# Editing a nanobody against a GIY-YIG domain-containing protein

The target was a GIY-YIG domain-containing protein.

Target sequence: MAHYAYLLRCADGTFYSGYTTDLQRRTAAHNSGHGAKYTRSRRPVVLVYYESFESKSEALKREAALKKRTHLQKQALADQFSRAESTSSSGSLK

Starting nanobody, numbered sequentially rather than by an antibody scheme: EVQVVESGGGLVQPGGSLRLSCAASGFSSSLSIYAMGWYRQAPGNQHERVAIIFSGLPPEYPDSVKGRFTISRDNAKNTGYLQMNSLKSEDTAVYYCATALVSSGGILKWYWGQGTQVTVSS

Predicted structure:
């Protein structure tokens, strides 16, 4: 079972970090107002970064580390992640 | 079929200007543009983001282009623009538009164009 540490970008441009075993369900919970107090007032939120782990303890350790990053550091993670996740261009849809 | 298409690249002298365009099309009305940005890559280098607009937020630029490059969007046309002024030889690169589409579930998908060459040469 995969365990995730993740970042959301909120509507005000700030980041929220969290832990989950289901990224899609957790992100939807945030956007429905059932996620966290911080994100409820800053909806919509968008999943912009995650890492997977085989153990919960490793994922929680990474989540704590993400919470301590500066705004610029979190943005750099999200930018590098977006390039790794999206290698396709409009031309690849031939 | 989602398409992201850049245009406006070319050859220009140092100190000159170019305006790049990025058109996003072919996506369903259930999706919206979350972000539109410009990235560049010169041979032997990693991609560098030079401008981005997240919907509802002010534009962001790295120091290397701040004050010289300006990003804008025309939401009605799903089109973004990069105005590049005071161009330097160091700005020579292939420029890519990247567009992030989002559903109501908050999951992004990024689409990249094929790139447009910008060459700054005396």

All structures and effects on binding were computed predictions, not measurements.

## 1. Position 108

In the binder's CDR3 loop, the edit was leucine 108 to proline, removing a side chain that rested against target Val46. The result was a predicted loss, and the starting design remained the baseline. The variant could not be placed reliably on the target. Proline restricts the backbone and lacks an amide hydrogen, either of which may have disturbed the loop.

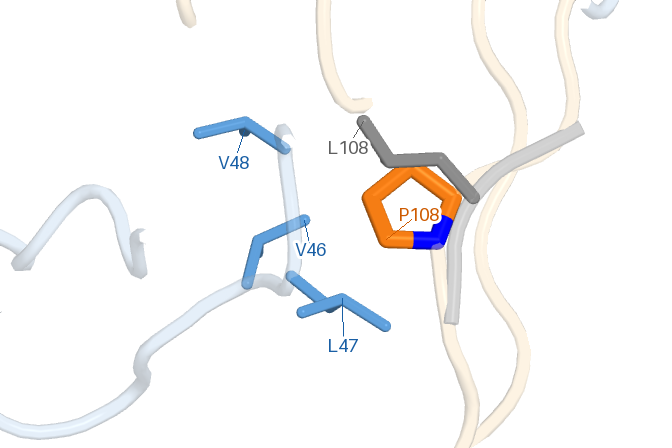
Leucine 108 to proline on the baseline pose, with the old side chain gray, the new one orange and target Val46, Leu47 and Val48 blue. Each close-up shows one of several predicted models, with close polar atoms joined by dashes; a bond that most other predictions lack is treated as absent in the text.

## 2. Positions 34 and 54

This variant combined tyrosine 34 to methionine in CDR1 with phenylalanine 54 to tyrosine in CDR2. The original rings touched target Val46 and Arg9, respectively. The pair was predicted to diminish binding and was dropped. No dependable pose emerged to show which edit mattered.

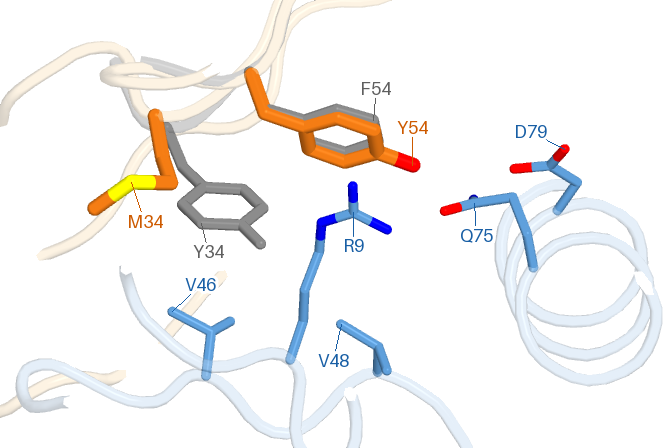
Tyrosine 34 to methionine and phenylalanine 54 to tyrosine, overlaid on the baseline near target Arg9 and Val46.

## 3. Positions 57 and 107

The edits were leucine 57 to phenylalanine, in CDR2 against target Gly13, and isoleucine 107 to leucine, in CDR3 against target Gln24 and Leu47. A predicted loss left the baseline unchanged. The new pose was uncertain, but since both edits preserved hydrophobicity, side-chain shape was a plausible cause.

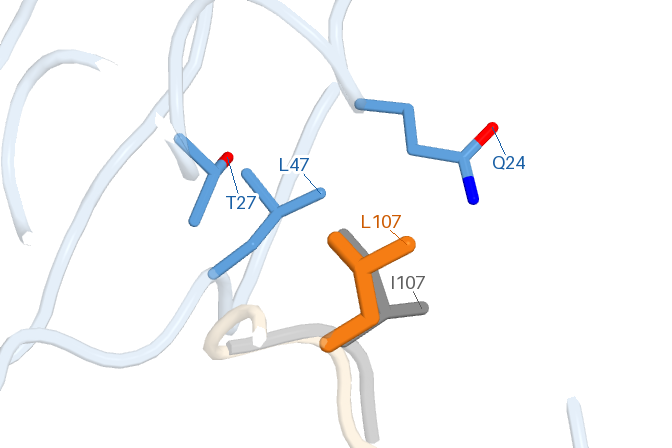
Isoleucine 107 to leucine beside target Gln24, Thr27 and Leu47.

## 4. Positions 106 and 111

CDR3 received glycine 106 to tyrosine and tyrosine 111 to arginine. Gly106 shared a backbone hydrogen bond with target Leu47, while Tyr111 had no consistent partner. The variant was predicted to boost binding and became the baseline.

Tyr106 kept the backbone bond and lay against target Asn31, Pro44 and Val46. The binder also shifted, giving its framework residues Tyr39 and Arg49 new contacts with target Asp79. Arg111 found no steady partner. The added ring probably covered surface that glycine could not, although the edits were not separated.

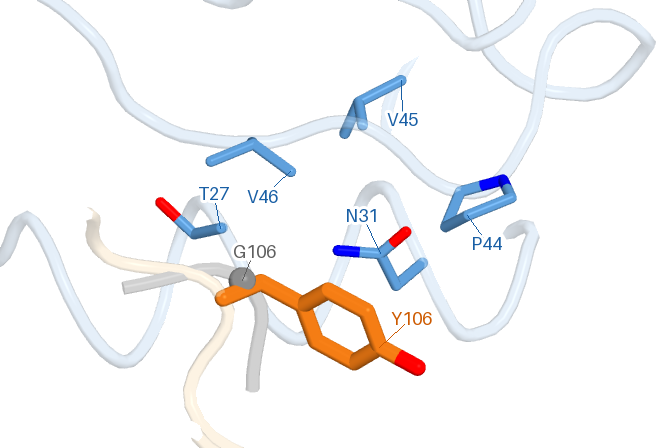
Glycine 106 to tyrosine beside target Asn31, Pro44 and Val46.

## 5. Positions 106 and 111

Tyrosine 106 to threonine removed the ring from target Asn31, Pro44 and Val46, while arginine 111 to tyrosine replaced a residue without steady contacts. The predicted loss was large, and neither edit was kept. No reliable pose was found; threonine may have been too short to replace the ring.

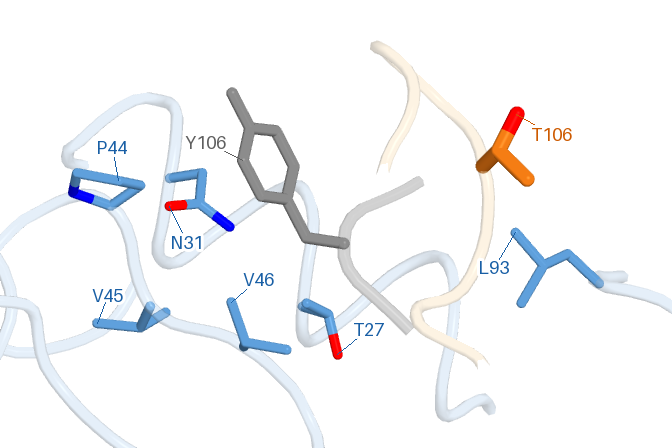
Tyrosine 106 to threonine, overlaid on the baseline near target Asn31, Pro44 and Val46.

## 6. Position 110

The single edit was tryptophan 110 to tyrosine, at a CDR3 position that leaned on Ser82 in a target helix. Predicted binding diminished sharply, so Trp110 stayed. The variant's placement was unresolved. In this baseline, the smaller ring may have supported the loop less well.

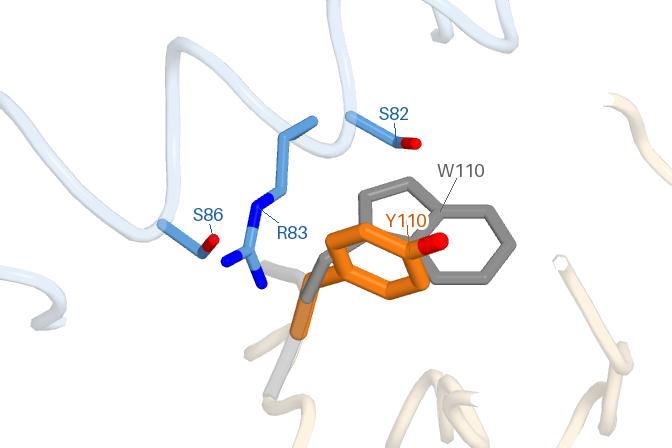
Tryptophan 110 to tyrosine, overlaid on the baseline near target Ser82, Arg83 and Ser86.

## 7. Positions 34 and 54

Tyrosine 34 to methionine and phenylalanine 54 to tyrosine were now applied to the baseline from variant 4, where the old rings still met target Val46 and Arg9. Again there was a predicted loss, and the pair was discarded. The pose was uncertain, and the altered CDR3 apparently did not make these edits tolerable.

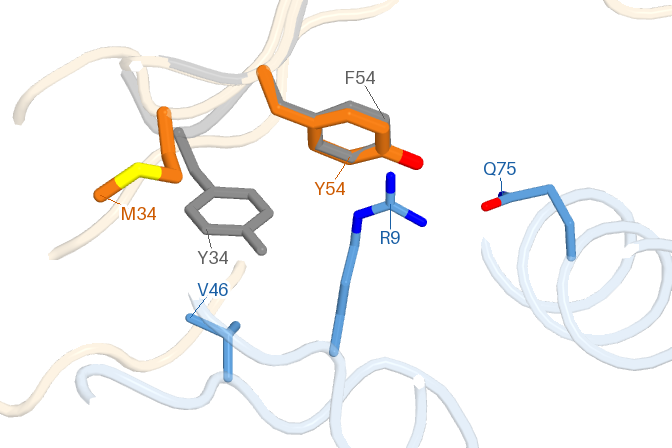
Tyrosine 34 to methionine and phenylalanine 54 to tyrosine, overlaid on the baseline near target Arg9, Val46 and Gln75.

## 8. Position 105

Glycine 105 to serine changed a CDR3 residue that only grazed target Thr27. A predicted gain made this the baseline. Ser105 itself merely brushed target Gln24 and Thr27, but hydrogen bonds appeared elsewhere: one from binder Tyr34 to target Arg9, and a backbone bond between binder Trp110 and target Ser86. Serine is less flexible than glycine and may have helped indirectly by steadying the loop.

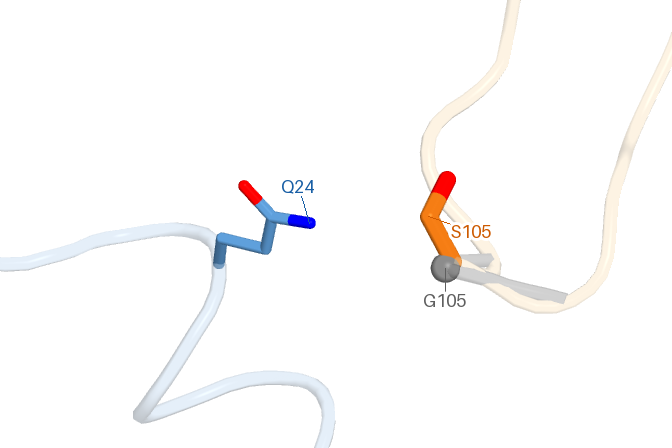
Glycine 105 to serine beside target Gln24.

## 9. Positions 106 and 111

The edits were tyrosine 106 to glycine and arginine 111 to tyrosine. Tyr106 covered target Asn31, Pro44 and Val46, and Arg111 by now formed a hydrogen bond with target Ser89. The variant was rejected with a large predicted loss. It had no trustworthy pose, suggesting that Ser105 could not substitute for what this pair supplied.

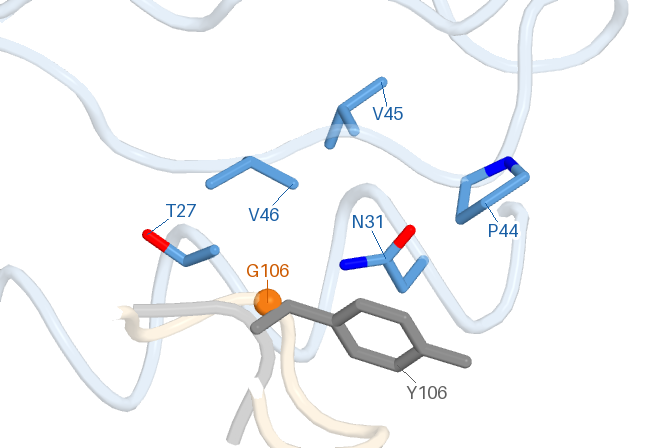
Tyrosine 106 to glycine beside target Asn31, Pro44 and Val46.

## 10. Positions 54 and 57

Phenylalanine 54 to tryptophan was paired with leucine 57 to glycine. Phe54 rested on target Arg9, and Leu57 lightly touched Arg9 and Ala11. The edits were predicted to diminish binding greatly and were not retained.

Trp54 contacted target Arg9 and Gly13, while Gly57 skimmed Ala11 and Asp12. The binder shifted: its Tyr34 traded the Arg9 side-chain hydrogen bond for bonds to the target backbone, and its Arg49 approached the likewise positive Arg9. Backbone bonds to target Leu47 and Ser86 were lost. Repulsion and poorer CDR3 anchoring probably outweighed the new contacts.

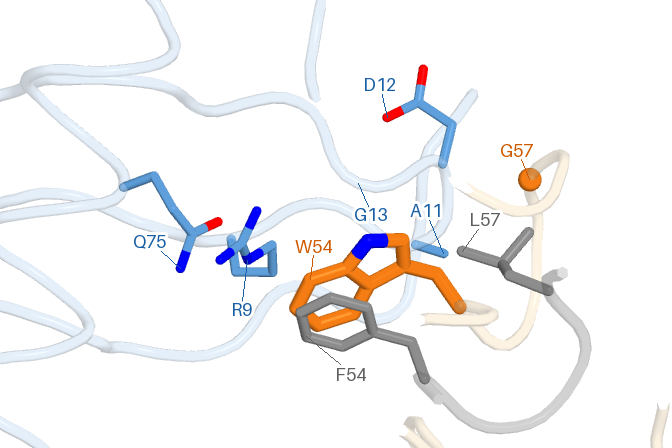
Phenylalanine 54 to tryptophan and leucine 57 to glycine beside target Arg9, Ala11, Asp12 and Gly13.

## 11. Position 57

Leucine 57 to glutamate put a negative charge where leucine had grazed target Arg9 and Ala11. A large predicted loss followed, and the baseline stood. Glu57 formed a salt bridge with Arg9, but binder Trp110 lost its backbone bond to target Ser86. The bridge may not have repaid the cost of drawing a carboxylate out of water.

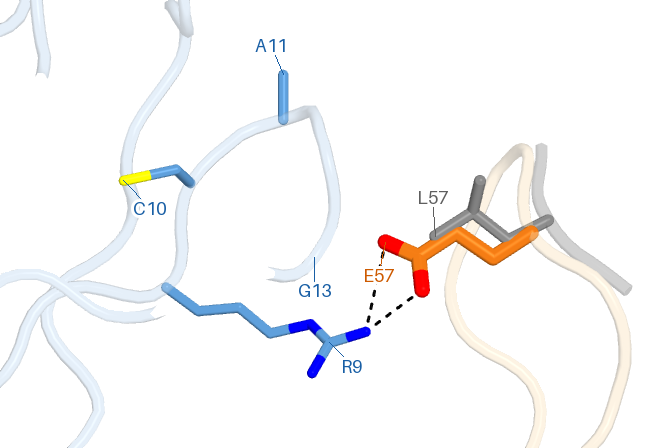
Leucine 57 to glutamate beside target Arg9, Cys10, Ala11 and Gly13.

## 12. Positions 54 and 111

This variant joined phenylalanine 54 to tryptophan, against target Arg9, with arginine 111 to tyrosine, at the hydrogen bond to target Ser89. Binding was predicted to diminish, so neither was adopted. Trp54 still met Arg9, but Tyr111 had no steady contact. Binder Tyr34 lost its hold on Arg9, and Trp110 its bond to target Ser86. The bulkier ring may have crowded Tyr34, though losing Arg111 could also have mattered.

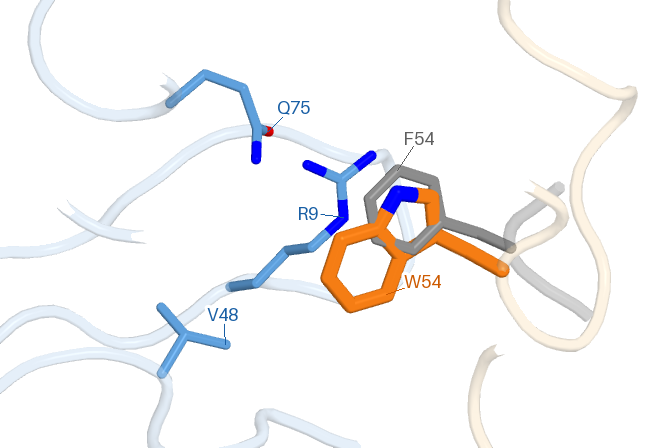
Phenylalanine 54 to tryptophan beside target Arg9, Val48 and Gln75.

## 13. Position 57

Leucine 57 to isoleucine moved the branch point of a side chain in glancing contact with target Arg9 and Ala11. The outcome was a predicted loss, and leucine stayed. Ile57 brushed those residues plus Asp12 and Gly13, while the backbone bond between binder Trp110 and target Ser86 disappeared. The local contacts offered no clear explanation.

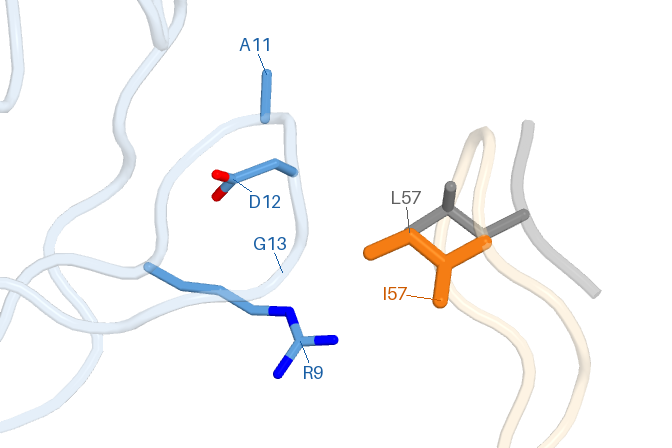
Leucine 57 to isoleucine beside target Arg9, Ala11, Asp12 and Gly13.

## 14. Positions 106 and 108

Tyrosine 106 to arginine accompanied leucine 108 to proline. Both old residues touched target Val46 and shared backbone hydrogen bonds with Leu47; Leu108 also met target Val48. A large predicted loss ruled the variant out. Its pose was unresolved, but proline cannot donate a backbone hydrogen bond, and arginine probably suited the largely nonpolar patch poorly.

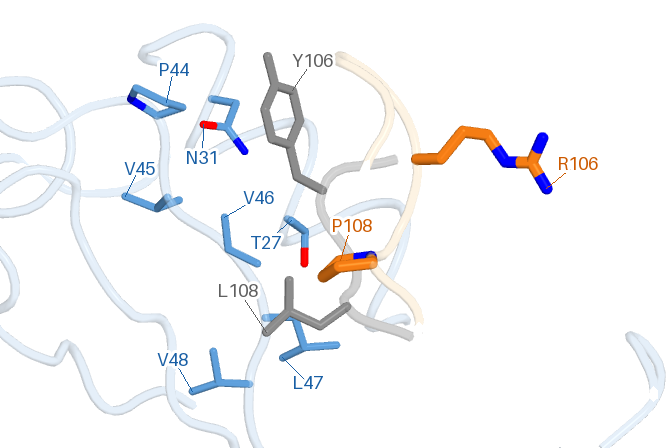
Tyrosine 106 to arginine and leucine 108 to proline, overlaid on the baseline near target Pro44, Val46, Leu47 and Val48.

## 15. Positions 34 and 106

The edits were tyrosine 34 to leucine and tyrosine 106 to leucine. Both rings touched target Val46, with Tyr34 also bonding to Arg9 and Tyr106 reaching Asn31 and Pro44. Predicted binding fell steeply, and both tyrosines were kept. No convincing pose emerged. Hydrophobicity alone seemed insufficient at one or both positions.

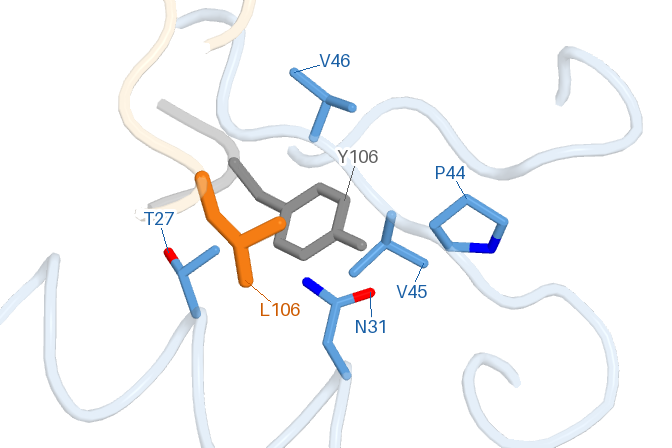
Tyrosine 106 to leucine, overlaid on the baseline near target Asn31, Pro44 and Val46.

## 16. Positions 57 and 110

Leucine 57 to tyrosine was combined with tryptophan 110 to tyrosine. Leu57 grazed target Arg9 and Ala11, while Trp110 rested on target Ser82 and had backbone bonds with Glu85 and Ser86. The pair gave a predicted gain and entered the baseline.

Tyr57 hydrogen-bonded to the backbone of target Ala11. Tyr110 bonded to the backbone of target Val48, nestled against Phe81, Ser82 and Glu85, and kept the Glu85 backbone bond. Binder Arg49 and Trp112 gained hydrogen bonds to target Gln75 and Ser82, respectively. Tyrosine's hydroxyl probably suited the accessible backbone at both sites. Given the predicted loss in variant 6, any benefit of Tyr110 apparently depended on Tyr57, Ser105 or both.

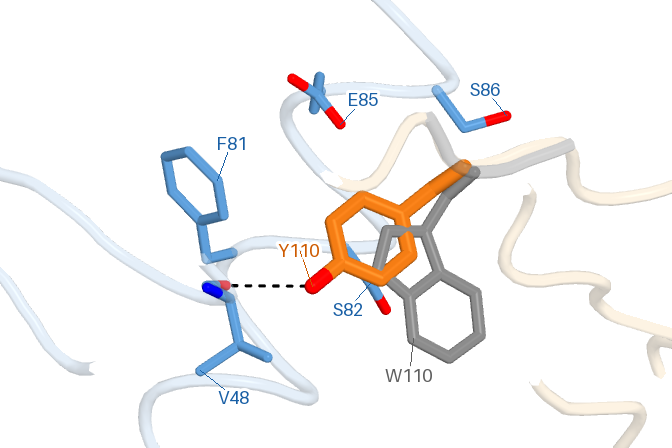
Tryptophan 110 to tyrosine beside target Val48, Phe81, Ser82 and Glu85.

## 17. Positions 106 and 110

Tyrosine 106 to glycine came with tyrosine 110 to tryptophan. Tyr106 covered the patch around target Pro44, and Tyr110 linked target Val48 to the helix bearing Phe81. The predicted loss was large, leaving the baseline intact. Without a reliable pose, the loss could have reflected either set of contacts.

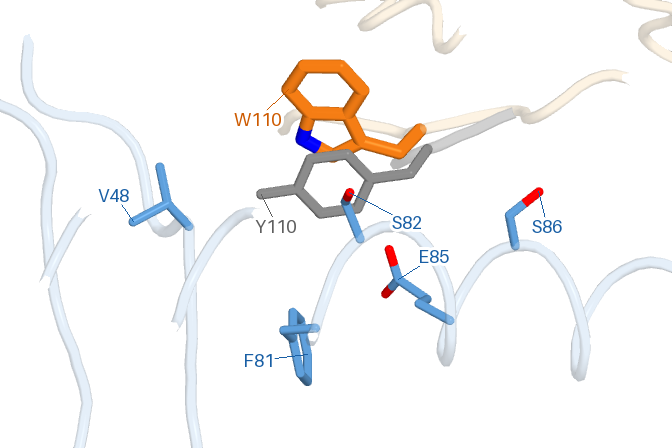
Tyrosine 110 to tryptophan, overlaid on the baseline near target Val48, Phe81, Ser82 and Glu85.

## 18. Position 110

Tyrosine 110 to tryptophan was made alone, replacing the ring that met target Val48, Phe81, Ser82 and Glu85. It was predicted to diminish binding greatly and was discarded. Although the pose was uncertain, this variant isolated a preference for tyrosine when Tyr57 and Ser105 were present. Tryptophan, larger and without a hydroxyl, probably could not reproduce that fit.

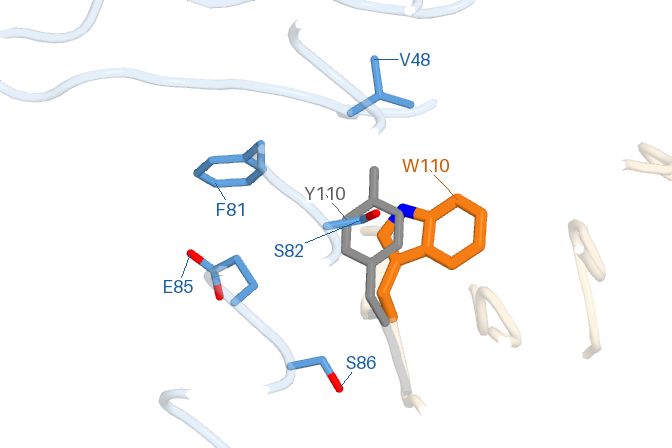
Tyrosine 110 to tryptophan beside target Val48, Phe81, Ser82 and Glu85.

## What the predictions favored

Variant 16 was the best design, with a large predicted gain over the start and a confidently modelled interface. It carried leucine 57 to tyrosine, glycine 105 to serine, glycine 106 to tyrosine, tryptophan 110 to tyrosine and tyrosine 111 to arginine.

Final nanobody: EVQVVESGGGLVQPGGSLRLSCAASGFSSSLSIYAMGWYRQAPGNQHERVAIIFSGYPPEYPDSVKGRFTISRDNAKNTGYLQMNSLKSEDTAVYYCATALVSSSYILKYRWGQGTQVTVSS

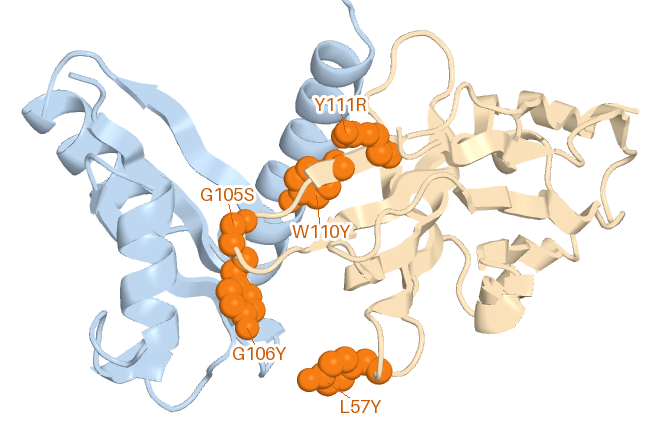
The final complex, with the target pale blue, the binder pale orange and side chains that differ from the start as orange spheres.

The predictions favored a CDR3 lying along the target strand from Val46 to Val48, with backbone bonds from binder positions 106 and 108 to target Leu47. The preferred loop had serine at 105, tyrosine at 106 alongside arginine at 111, and aliphatic Ile107 and Leu108. Tyrosine at 110 bridged strand and helix, but was favored only once Ser105 and Tyr57 were present.

Around target Arg9 and Ala11, the favored binder side chains were aromatic: Tyr34, Phe54 and Tyr57, with both tyrosines supplying hydrogen bonds. Framework residues Tyr39, Gln46, His47, Arg49 and Trp112 met the helical target surface from Gln75 to Ser86, including a salt bridge from Arg49 to Asp79, but no alternatives were tested there.

The predictions disfavored glutamate or isoleucine at binder position 57. On the less direct evidence of paired edits, they also disfavored proline at 108, larger rings at 54 and removal of the tyrosines at 34 or 106. A new local contact, even a salt bridge, did not ensure a predicted gain when CDR3 backbone bonds were lost elsewhere.